# Fitting a helical minibinder to a DUF4160 protein

How does a binder hold a surface where greasy side chains lie right beside charged ones? Burying the first is generally rewarding, while burying the second without a polar partner is costly. This site, on a DUF4160 domain-containing protein from Pseudomonadota, mixes both across a helix, strands and loops.

Target sequence: MATLVRHGANRIVIYSEDHRPSHVHVVGPEHAAVFLLNCNGDPLSHGPVEIRENHGFKGKDLVPIVALIEANLEKLCAEWRRVHGDY

Starting binder, 81 residues: LRALRREMRRMQARFNKIFAKLDVRRKRVDAAEAETKARGMSDADRRKFERQKRIVINKLNATLRAFSIEHKRIEAAIAAA

Predicted starting complex, target first:
């Protein structure tokens, strides 16, 4: 497991033990979240990044995190595929 | 400029309240599912919890997307002022 992107004290990571659908973990000192990545361009999703879990982040603090994940979507999807083989 | 900054603060406060209520609802659904699973989960229970989870997560994502759009709009207006 390696830090793929940082947002301040938060790390955006992909775990090898996880299963589809493709997602990333946001791990901070006291808070965590899980976001699904729309690596396939699914027309029914709420955009390229969807929140699945939140553990302590305030809503306003998630906005820049979502923007960062969206900005790195291709890299994150490529890393998911590299680790897991598909989306 | 002062009006735009006030608008941002008010919008953030409104979003945080809505998001927090939905996140509490999500956690309650997850807890109820875990309790039911521990006692034995029927197919009807599974479908009920899947529906409840889908409703809440869809609302959370719609809210987060709407807030992100408004945040970007107000941020751009402040930068242009």
């Amino acid at each position: 497991m390696a830090t793929l992107v940082r947002h301040g004290a938060n790390r955006i990571v992909i775990y090898s033990e996880d299963h589809r659908p493709s997602h990333v973990h946001v791990v901070g000192p006291e808070h965590a979240a899980v976001f699904l990545l729309n690596c396939n361009g699914d027309p029914l999703s709420h955009g390229p990044v969807e929140i699945r879990e939140n553990h302590g982040f305030k809503g306003k603090d998630l906005v820049p995190i979502v923007a960062l994940i969206e900005a790195n979507l291709e890299k994150l999807c490529a890393e998911w595929r590299r680790v897991h083989g598909d989306y | 400029l002062r009006a735009l900054r006030r608008e941002m603060r008010r919008m953030q406060a409104r979003f945080n309240k809505i998001f927090a209520k939905l996140d509490v609802r999500r956690k309650r659904v997850d807890a109820a599912e875990a309790e039911t699973k521990a006692r034995g989960m029927s197919d009807a229970d599974r479908r009920k919890f899947e529906r409840q989870k889908r409703i809440v997560i869809n609302k959370l994502n719609a809210t987060l997307r709407a807030f992100s759009i408004e945040h970007k709009r107000i941020e751009a207006a402040i930068a242009a002022a």

Every structure and binding verdict here comes from computation, not experiment. Each candidate is built on the best design so far, called the parent, and compared with it. Residues belong to the binder unless marked as the target's.

## 1. Asn16Asp/Phe67His

Asn16, on the first helix, hydrogen-bonds to the backbone of target Gly59 and Lys60. Phe67, on the second, rests against target Lys60 and Val63. What happens when both become more polar?

Result: Predicted binding is stronger, and this candidate becomes the parent. Asp16 lies against target Lys58, and His67 against target Gly59 and Val63. An acid beside a lysine may help, but the swaps cannot be credited separately.

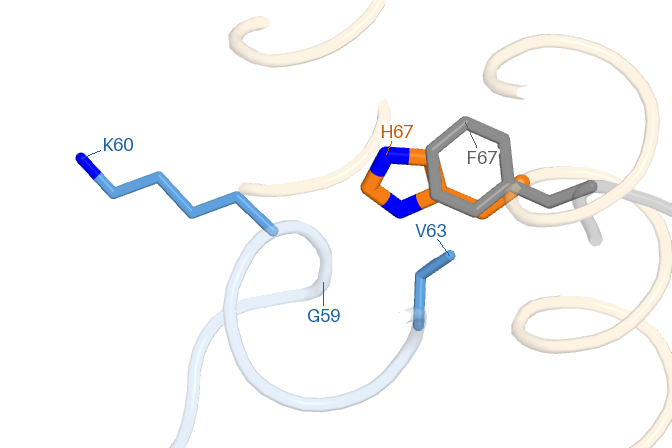
Phe67His beside target Gly59, Lys60 and Val63, with the old side chain gray, the new one orange and target residues blue. Each close-up shows one of several predicted models, with close polar atoms joined by dashes; the text follows the consensus of the predictions, so the two can differ.

## 2. Asp16Thr/Asp23Glu/Leu64Ala

Asp16 contacts target Lys58, Asp23 grazes the loop around target His55, and Leu64 nestles among target Ile51, Leu62, Val63 and Val66. How does resizing all three play out?

Result: The predicted effect is strongly negative. The binder shifts, Thr16 has no steady partner, Glu23 reaches target Lys58, and Ala64 only brushes target Val63. A methyl group probably cannot fill leucine's hydrophobic niche, though the other swaps may contribute.

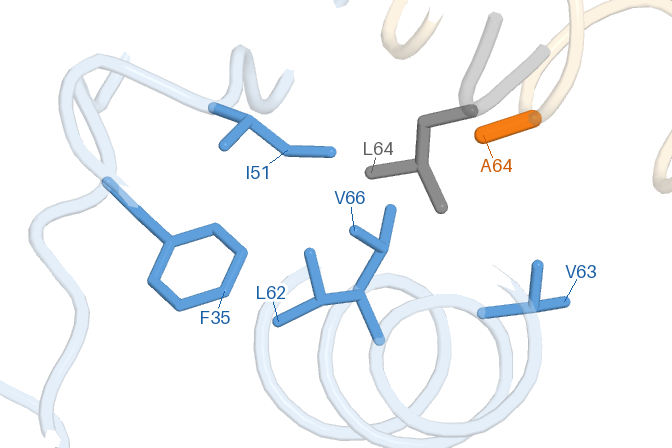
Leu64Ala among target Phe35, Ile51, Leu62, Val63 and Val66.

## 3. Gln12Glu/Arg26Gln/His67Tyr

Gln12 skims target Lys60, Arg26 hydrogen-bonds to target His55 and the backbone of target Asn54, and His67 meets target Gly59 and Val63. What do more negative charge and a larger ring bring?

Result: The swaps are expected to enhance affinity, and all carry forward into the new parent. Glu12 has no lasting contact, Gln26 hardly reaches target Asn54, and Tyr67 leans on target Val63. The binder resettles, bringing Phe19 against target Lys60 and Val63, and Asp23 against target Lys58. This new seating may outweigh the lost hydrogen bonds.

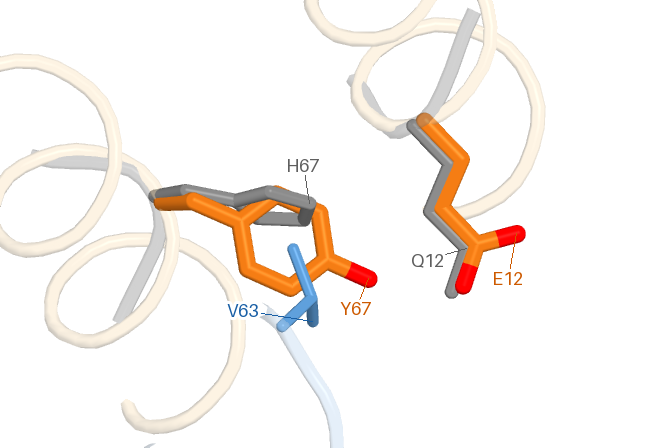
His67Tyr and Gln12Glu with target Val63, the old binder overlaid on the new pose.

## 4. Phe19Lys/Asp23Glu/Arg65Leu

Phe19 covers target Gly59, Lys60 and Val63. Asp23 and Arg65 hydrogen-bond to the backbone of target Gly59 and His46, respectively. Can other side chains do these jobs?

Result: Predicted binding is much weaker. In a shifted pose, Lys19 bonds to the backbone of target Phe57, Glu23 bonds to target Asn54, and Leu65 finds no stable partner. The new polar links apparently fail to repay the lost ring and original bonds.

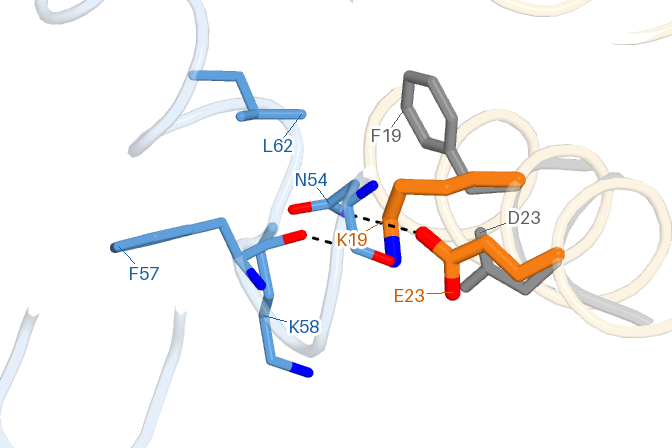
Phe19Lys and Asp23Glu near target Asn54, Phe57, Lys58 and Leu62, the old binder overlaid on the new pose.

## 5. Arg25Ala/Gln26Arg/Lys59Met

Arg25 and Lys59 make no steady target contact, while Gln26 grazes target Asn54. What comes of rearranging the positive charges?

Result: Predicted binding is about unchanged, so the parent stays. Arg26 forms a salt bridge with target Glu53, and Asp16 with target Lys58. However, the binder moves and Phe19 leaves target Lys60 and Val63, so gains and losses may cancel.

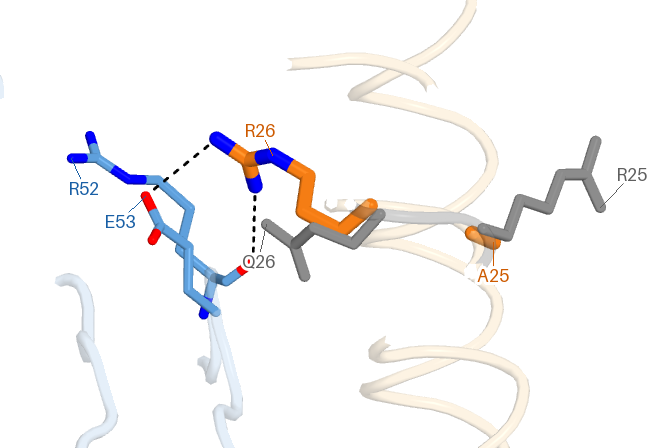
Gln26Arg and Arg25Ala with target Arg52 and Glu53, the old binder overlaid on the new pose.

## 6. Arg6Lys/Asp43Lys

Neither Arg6, on the first helix, nor Asp43, on the second, holds any target residue. Do lysines here matter?

Result: The predicted effect is neutral. Both lysines also stay clear of the target, which probably explains why even a charge reversal passes unnoticed.

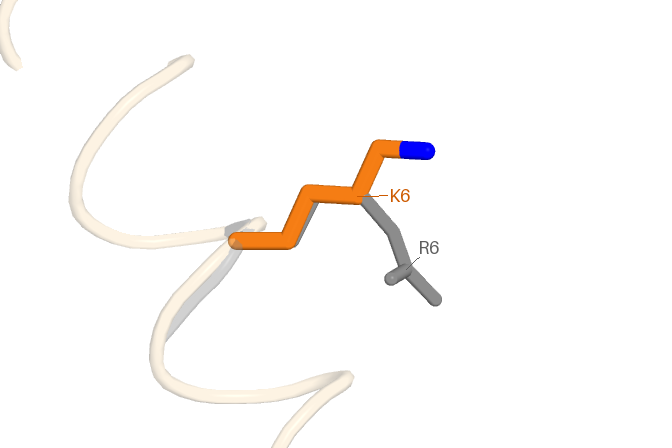
Arg6Lys, with no target residue near enough to draw.

## 7. Phe19Leu/Arg54Lys

Phe19 lies across target Gly59, Lys60 and Val63, whereas Arg54 has no regular partner. Is one hydrophobic side chain as good as another?

Result: The calculation disfavors this candidate. Leu19 contacts target Lys58 instead, the binder shifts, and Asp23 loses its bond to target Gly59. Since Lys54 remains out of contact, the likelier cause is that leucine lacks the ring's broad, flat face.

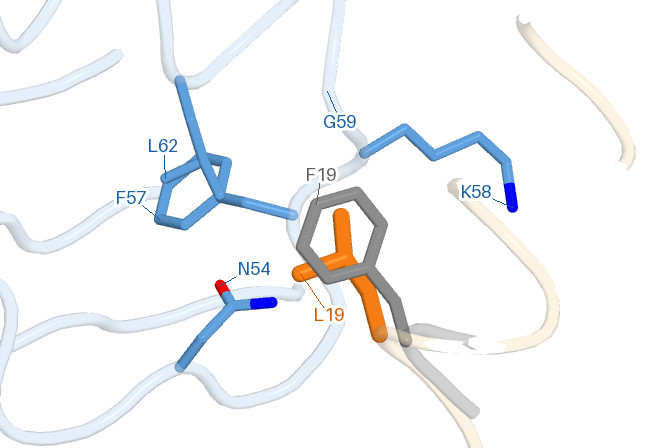
Phe19Leu near target Asn54, Phe57, Lys58, Gly59 and Leu62, the old binder overlaid on the new pose.

## 8. Arg5Glu/Gln26Arg/Ile69Arg

Arg5 and Ile69 sit outside the interface, and Gln26 just reaches target Asn54. How does arginine at 26 fare in this company?

Result: These swaps are expected to reduce affinity. Arg26 hydrogen-bonds to target Asn54 and His55, but Phe19 again slides off target Lys60 and Val63. Unlike in candidate 5, Arg26 gains no salt bridge that might compensate. Glu5 and Arg69 touch nothing steadily, though indirect effects remain possible.

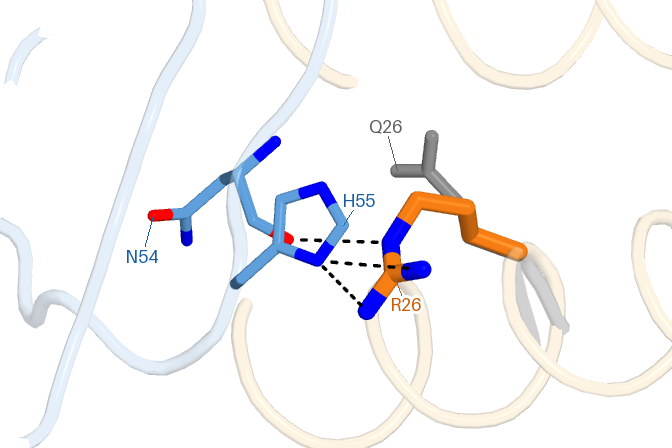
Gln26Arg with target Asn54 and His55, the old binder overlaid on the new pose.

## 9. Arg5Glu/Gln26Arg/Tyr67His

Arg5 is free of the target, Gln26 skims target Asn54, and Tyr67 rests on target Val63. What if positions 26 and 67 both regain earlier residues?

Result: The change is computed to be unfavorable. His67 meets target Gly59 and Val63, and Arg26 recovers its loop hydrogen bonds. Phe19 drifts as it does in candidates 5 and 8, suggesting that Arg26 encourages a different seating.

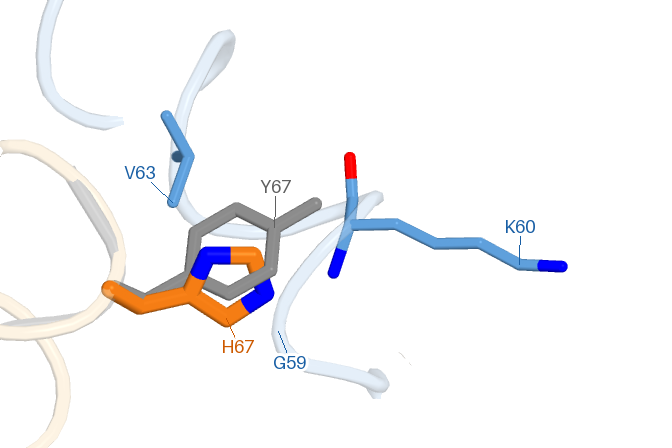
Tyr67His beside target Gly59, Lys60 and Val63, the old binder overlaid on the new pose.

## 10. Asn61Phe/Arg65Thr

Asn61 lies along target Glu50 and Ile51, hydrogen-bonding to the latter's backbone. Arg65 bonds to the backbone of target His46. How do a ring and a short side chain compare?

Result: The calculation shows no clear preference, and the parent is kept. Phe61 presses against target His46 and Glu50, Thr65 scarcely reaches that histidine, and Asn58 gains a hydrogen bond to target Arg52. These contacts may offset the lost backbone bonds.

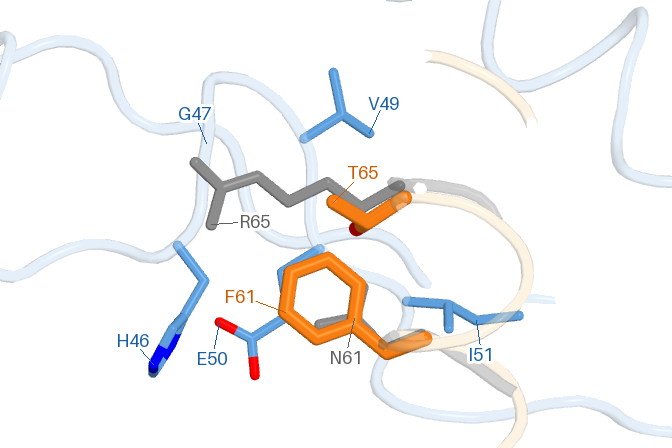
Asn61Phe and Arg65Thr near target His46, Gly47, Val49, Glu50 and Ile51.

## 11. Phe19Tyr/Tyr67Arg/Lys72Glu

Phe19 and Tyr67 share target Val63, and Lys72 forms a salt bridge with target Glu70. What follows from an added hydroxyl and two altered charges?

Result: Expected affinity holds about level. Tyr19 keeps phenylalanine's contacts, and Arg67 still lies on target Val63, presumably using its hydrocarbon stem. Glu72 puts like charges together near target Glu70, yet no clear penalty appears, perhaps because water screens them.

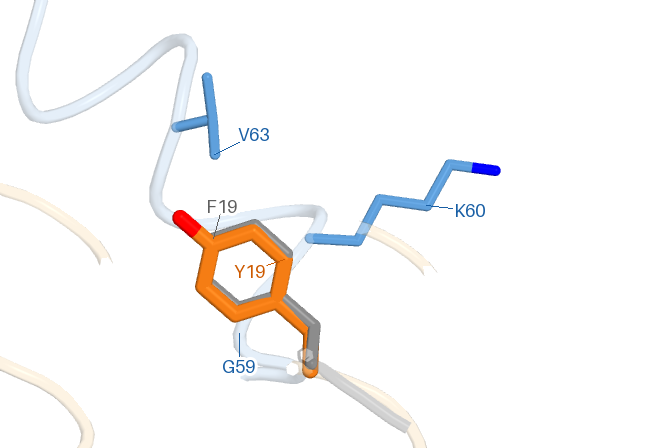
Phe19Tyr against target Gly59, Lys60 and Val63.

## 12. Phe19Tyr/Tyr67Arg

Phe19 spans target Gly59, Lys60 and Val63, and Tyr67 touches that valine. How do the same two swaps behave with Lys72 left alone?

Result: Predicted binding again roughly matches the parent's, and both positions retain their partners. This candidate differs from candidate 11 only at 72, so that salt bridge appears to contribute little.

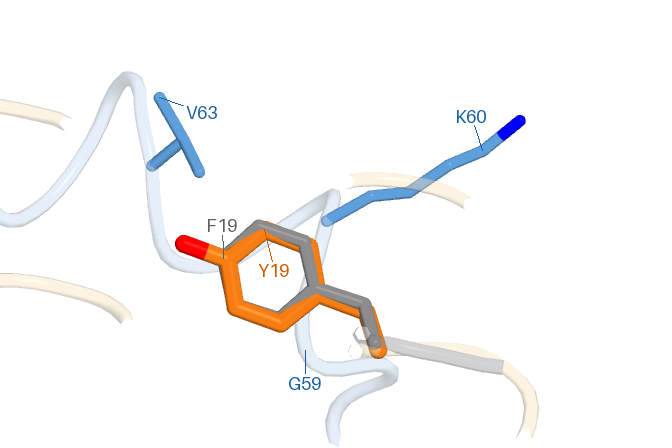
Phe19Tyr beside target Gly59, Lys60 and Val63.

## 13. Gln26Asn/Leu64Met

Gln26 brushes target Asn54, while Leu64 sits among target Ile51, Leu62, Val63 and Val66. What do two conservative swaps do?

Result: Predicted binding is weaker. Asn26 remains marginal, but Met64 loses target Val63, and Leu60 parts from target Asn54. Branched leucine may fit this niche better than flexible methionine, although neither swap is tested alone.

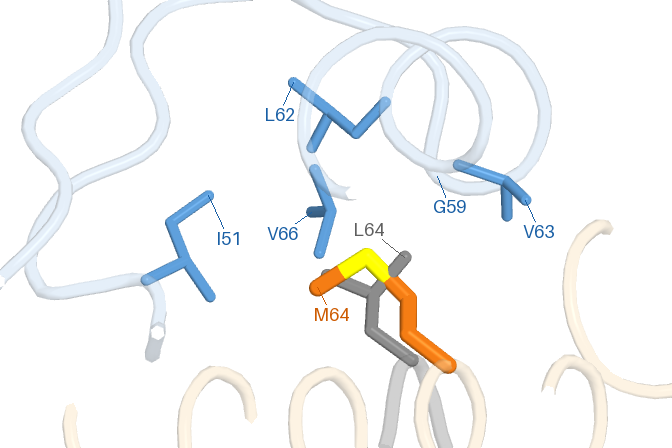
Leu64Met among target Ile51, Gly59, Leu62, Val63 and Val66.

## 14. Asp23Glu/Arg65Met

Asp23 touches target Lys58 and bonds to the backbone of target Gly59, while Arg65 bonds to that of target His46. What about a longer acid and an uncharged chain?

Result: The predicted effect is negative. Glu23 keeps the lysine contact without the hydrogen bond, and Met65 merely skims target His46 and Gly47. Both backbone bonds disappear with nothing in return, which plausibly explains the decline.

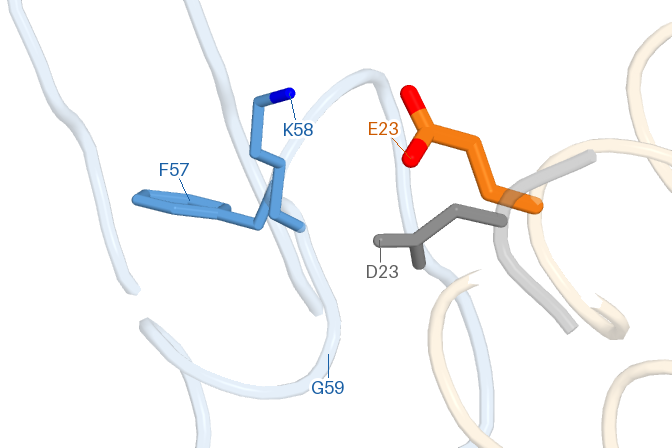
Asp23Glu near target Phe57, Lys58 and Gly59.

## 15. Phe19Glu/Tyr67Phe

Phe19 sits on target Gly59, Lys60 and Val63, with Tyr67 also on the valine. Can an acid serve near this lysine while the other ring sheds its hydroxyl?

Result: The pair is computed to be highly unfavorable. The binder shifts, Glu19 bonds to target Asn54, and Asp23 loses its hold. Phe67 now covers target Gly59, Lys60 and Val63, but apparently cannot make up for the missing ring at 19.

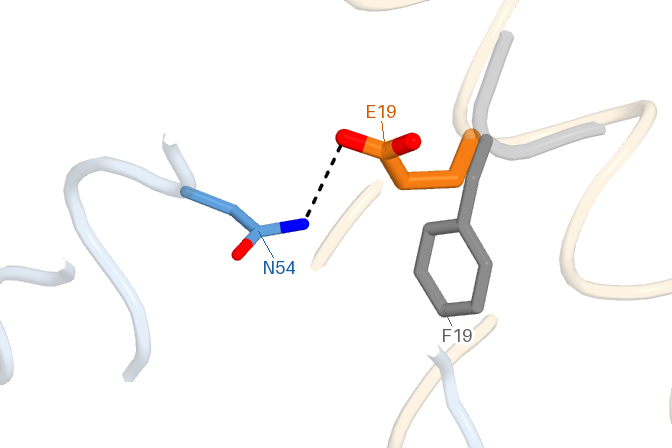
Phe19Glu with target Asn54, the old binder overlaid on the new pose.

## 16. Leu60Ala/Asn61His/Arg65Met

Leu60 contacts target Ile51 and Asn54, and Asn61 and Arg65 bond to the backbone of target Ile51 and His46, respectively. How does the second helix respond to replacing all three?

Result: Expected affinity drops sharply, and the binder adopts a different pose. Ala60 hardly meets target Ile51, His61 lies against target His46, and Met65 has no steady contact. Losing hydrophobic bulk and backbone bonds together probably unseats this helix.

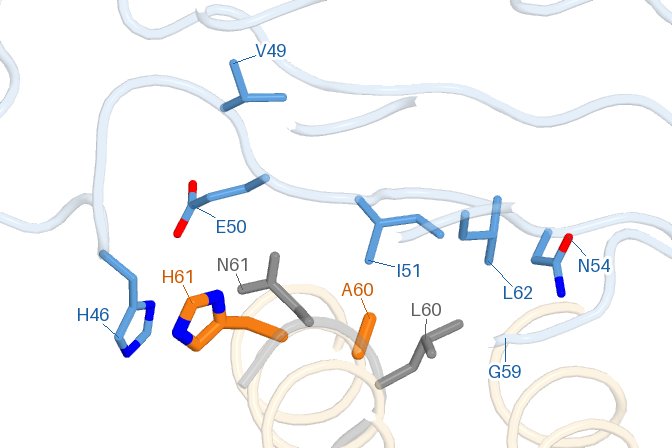
Asn61His and Leu60Ala near target His46, Glu50, Ile51, Asn54 and Leu62.

## 17. Phe19Glu/Asn61Tyr

Phe19 meets the target helix at Gly59, Lys60 and Val63, and Asn61 meets the target strand at Glu50 and Ile51. What if the ring gives way to an acid and the amide to a ring?

Result: The calculation strongly disfavors this candidate. No reliable pose emerges, so contacts cannot explain the outcome. Glu19 is the main suspect, given candidate 15 and the tolerated ring at 61 in candidate 10.

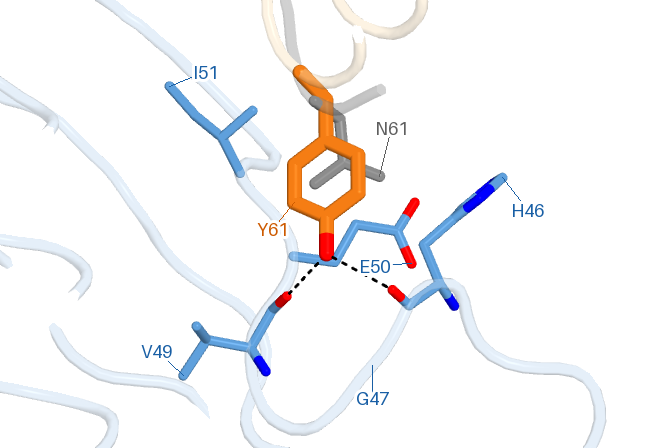
Asn61Tyr near target His46, Gly47, Val49, Glu50 and Ile51.

## 18. Phe19Tyr/Leu64Ser

Phe19 rests on target Gly59, Lys60 and Val63, and Leu64 on target Ile51, Leu62, Val63 and Val66. How is a hydroxyl received at each position?

Result: Predicted binding weakens. Tyr19 preserves the ring's contacts, while Ser64 only grazes target Ile51 and Val63. Because Tyr19 is tolerated in candidates 11 and 12, small, polar serine is the likely cause.

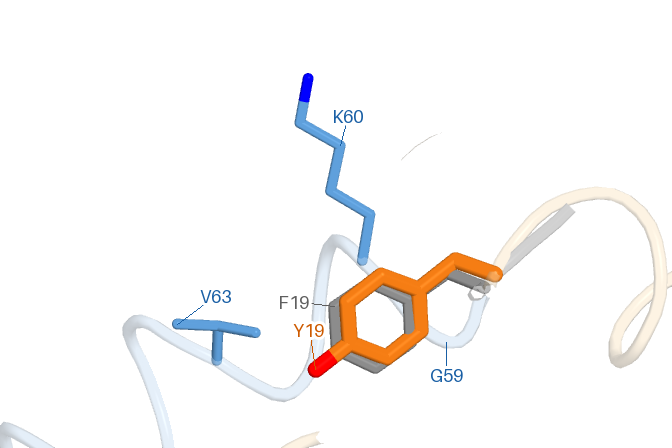
Phe19Tyr next to target Gly59, Lys60 and Val63.

## What this target wants

Candidate 3 is the best design overall. It differs from the start by Gln12Glu/Asn16Asp/Arg26Gln/Phe67Tyr, and its predicted binding is much stronger, with a confidently modelled interface.

Final sequence: LRALRREMRRMEARFDKIFAKLDVRQKRVDAAEAETKARGMSDADRRKFERQKRIVINKLNATLRAYSIEHKRIEAAIAAA

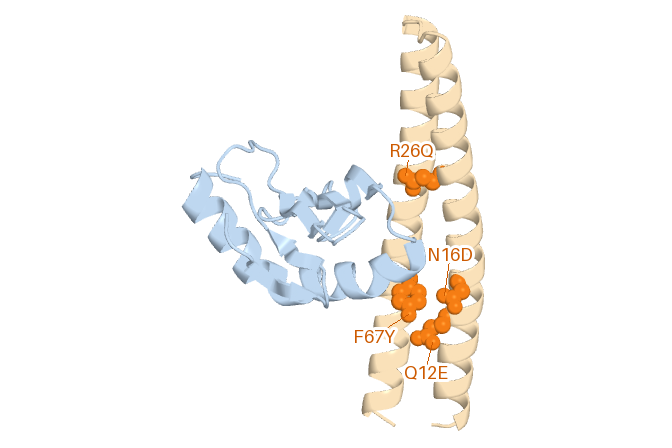
The final complex, with the target pale blue, the binder pale orange and side chains that differ from the start as orange spheres.

The predictions favor an aromatic ring at binder position 19, phenylalanine or tyrosine, over target Gly59, Lys60 and Val63. They also favor leucine at 64, in the niche formed by target Ile51, Leu62, Val63 and Val66. Ile57 and Leu60 extend this hydrophobic cover along the target strand.

Around that core, short Asp23 reaches the backbone of target Gly59. Asn61 and Arg65 supply further backbone bonds, though phenylalanine and threonine together can replace them. Position 67 accepts tyrosine or arginine against target Val63, and the salt bridge from Lys72 seems dispensable.

The calculations argue against charged residues or leucine at 19, smaller or more flexible residues at 64, glutamate at 23, and stripping contacts from 60, 61 and 65 together. Restoring arginine at 26 brings no predicted gain despite its extra hydrogen bonds. Because every candidate combines swaps, these preferences are inferences, but they consistently favor keeping the ring and the leucine seated over adding polar contacts at the edge.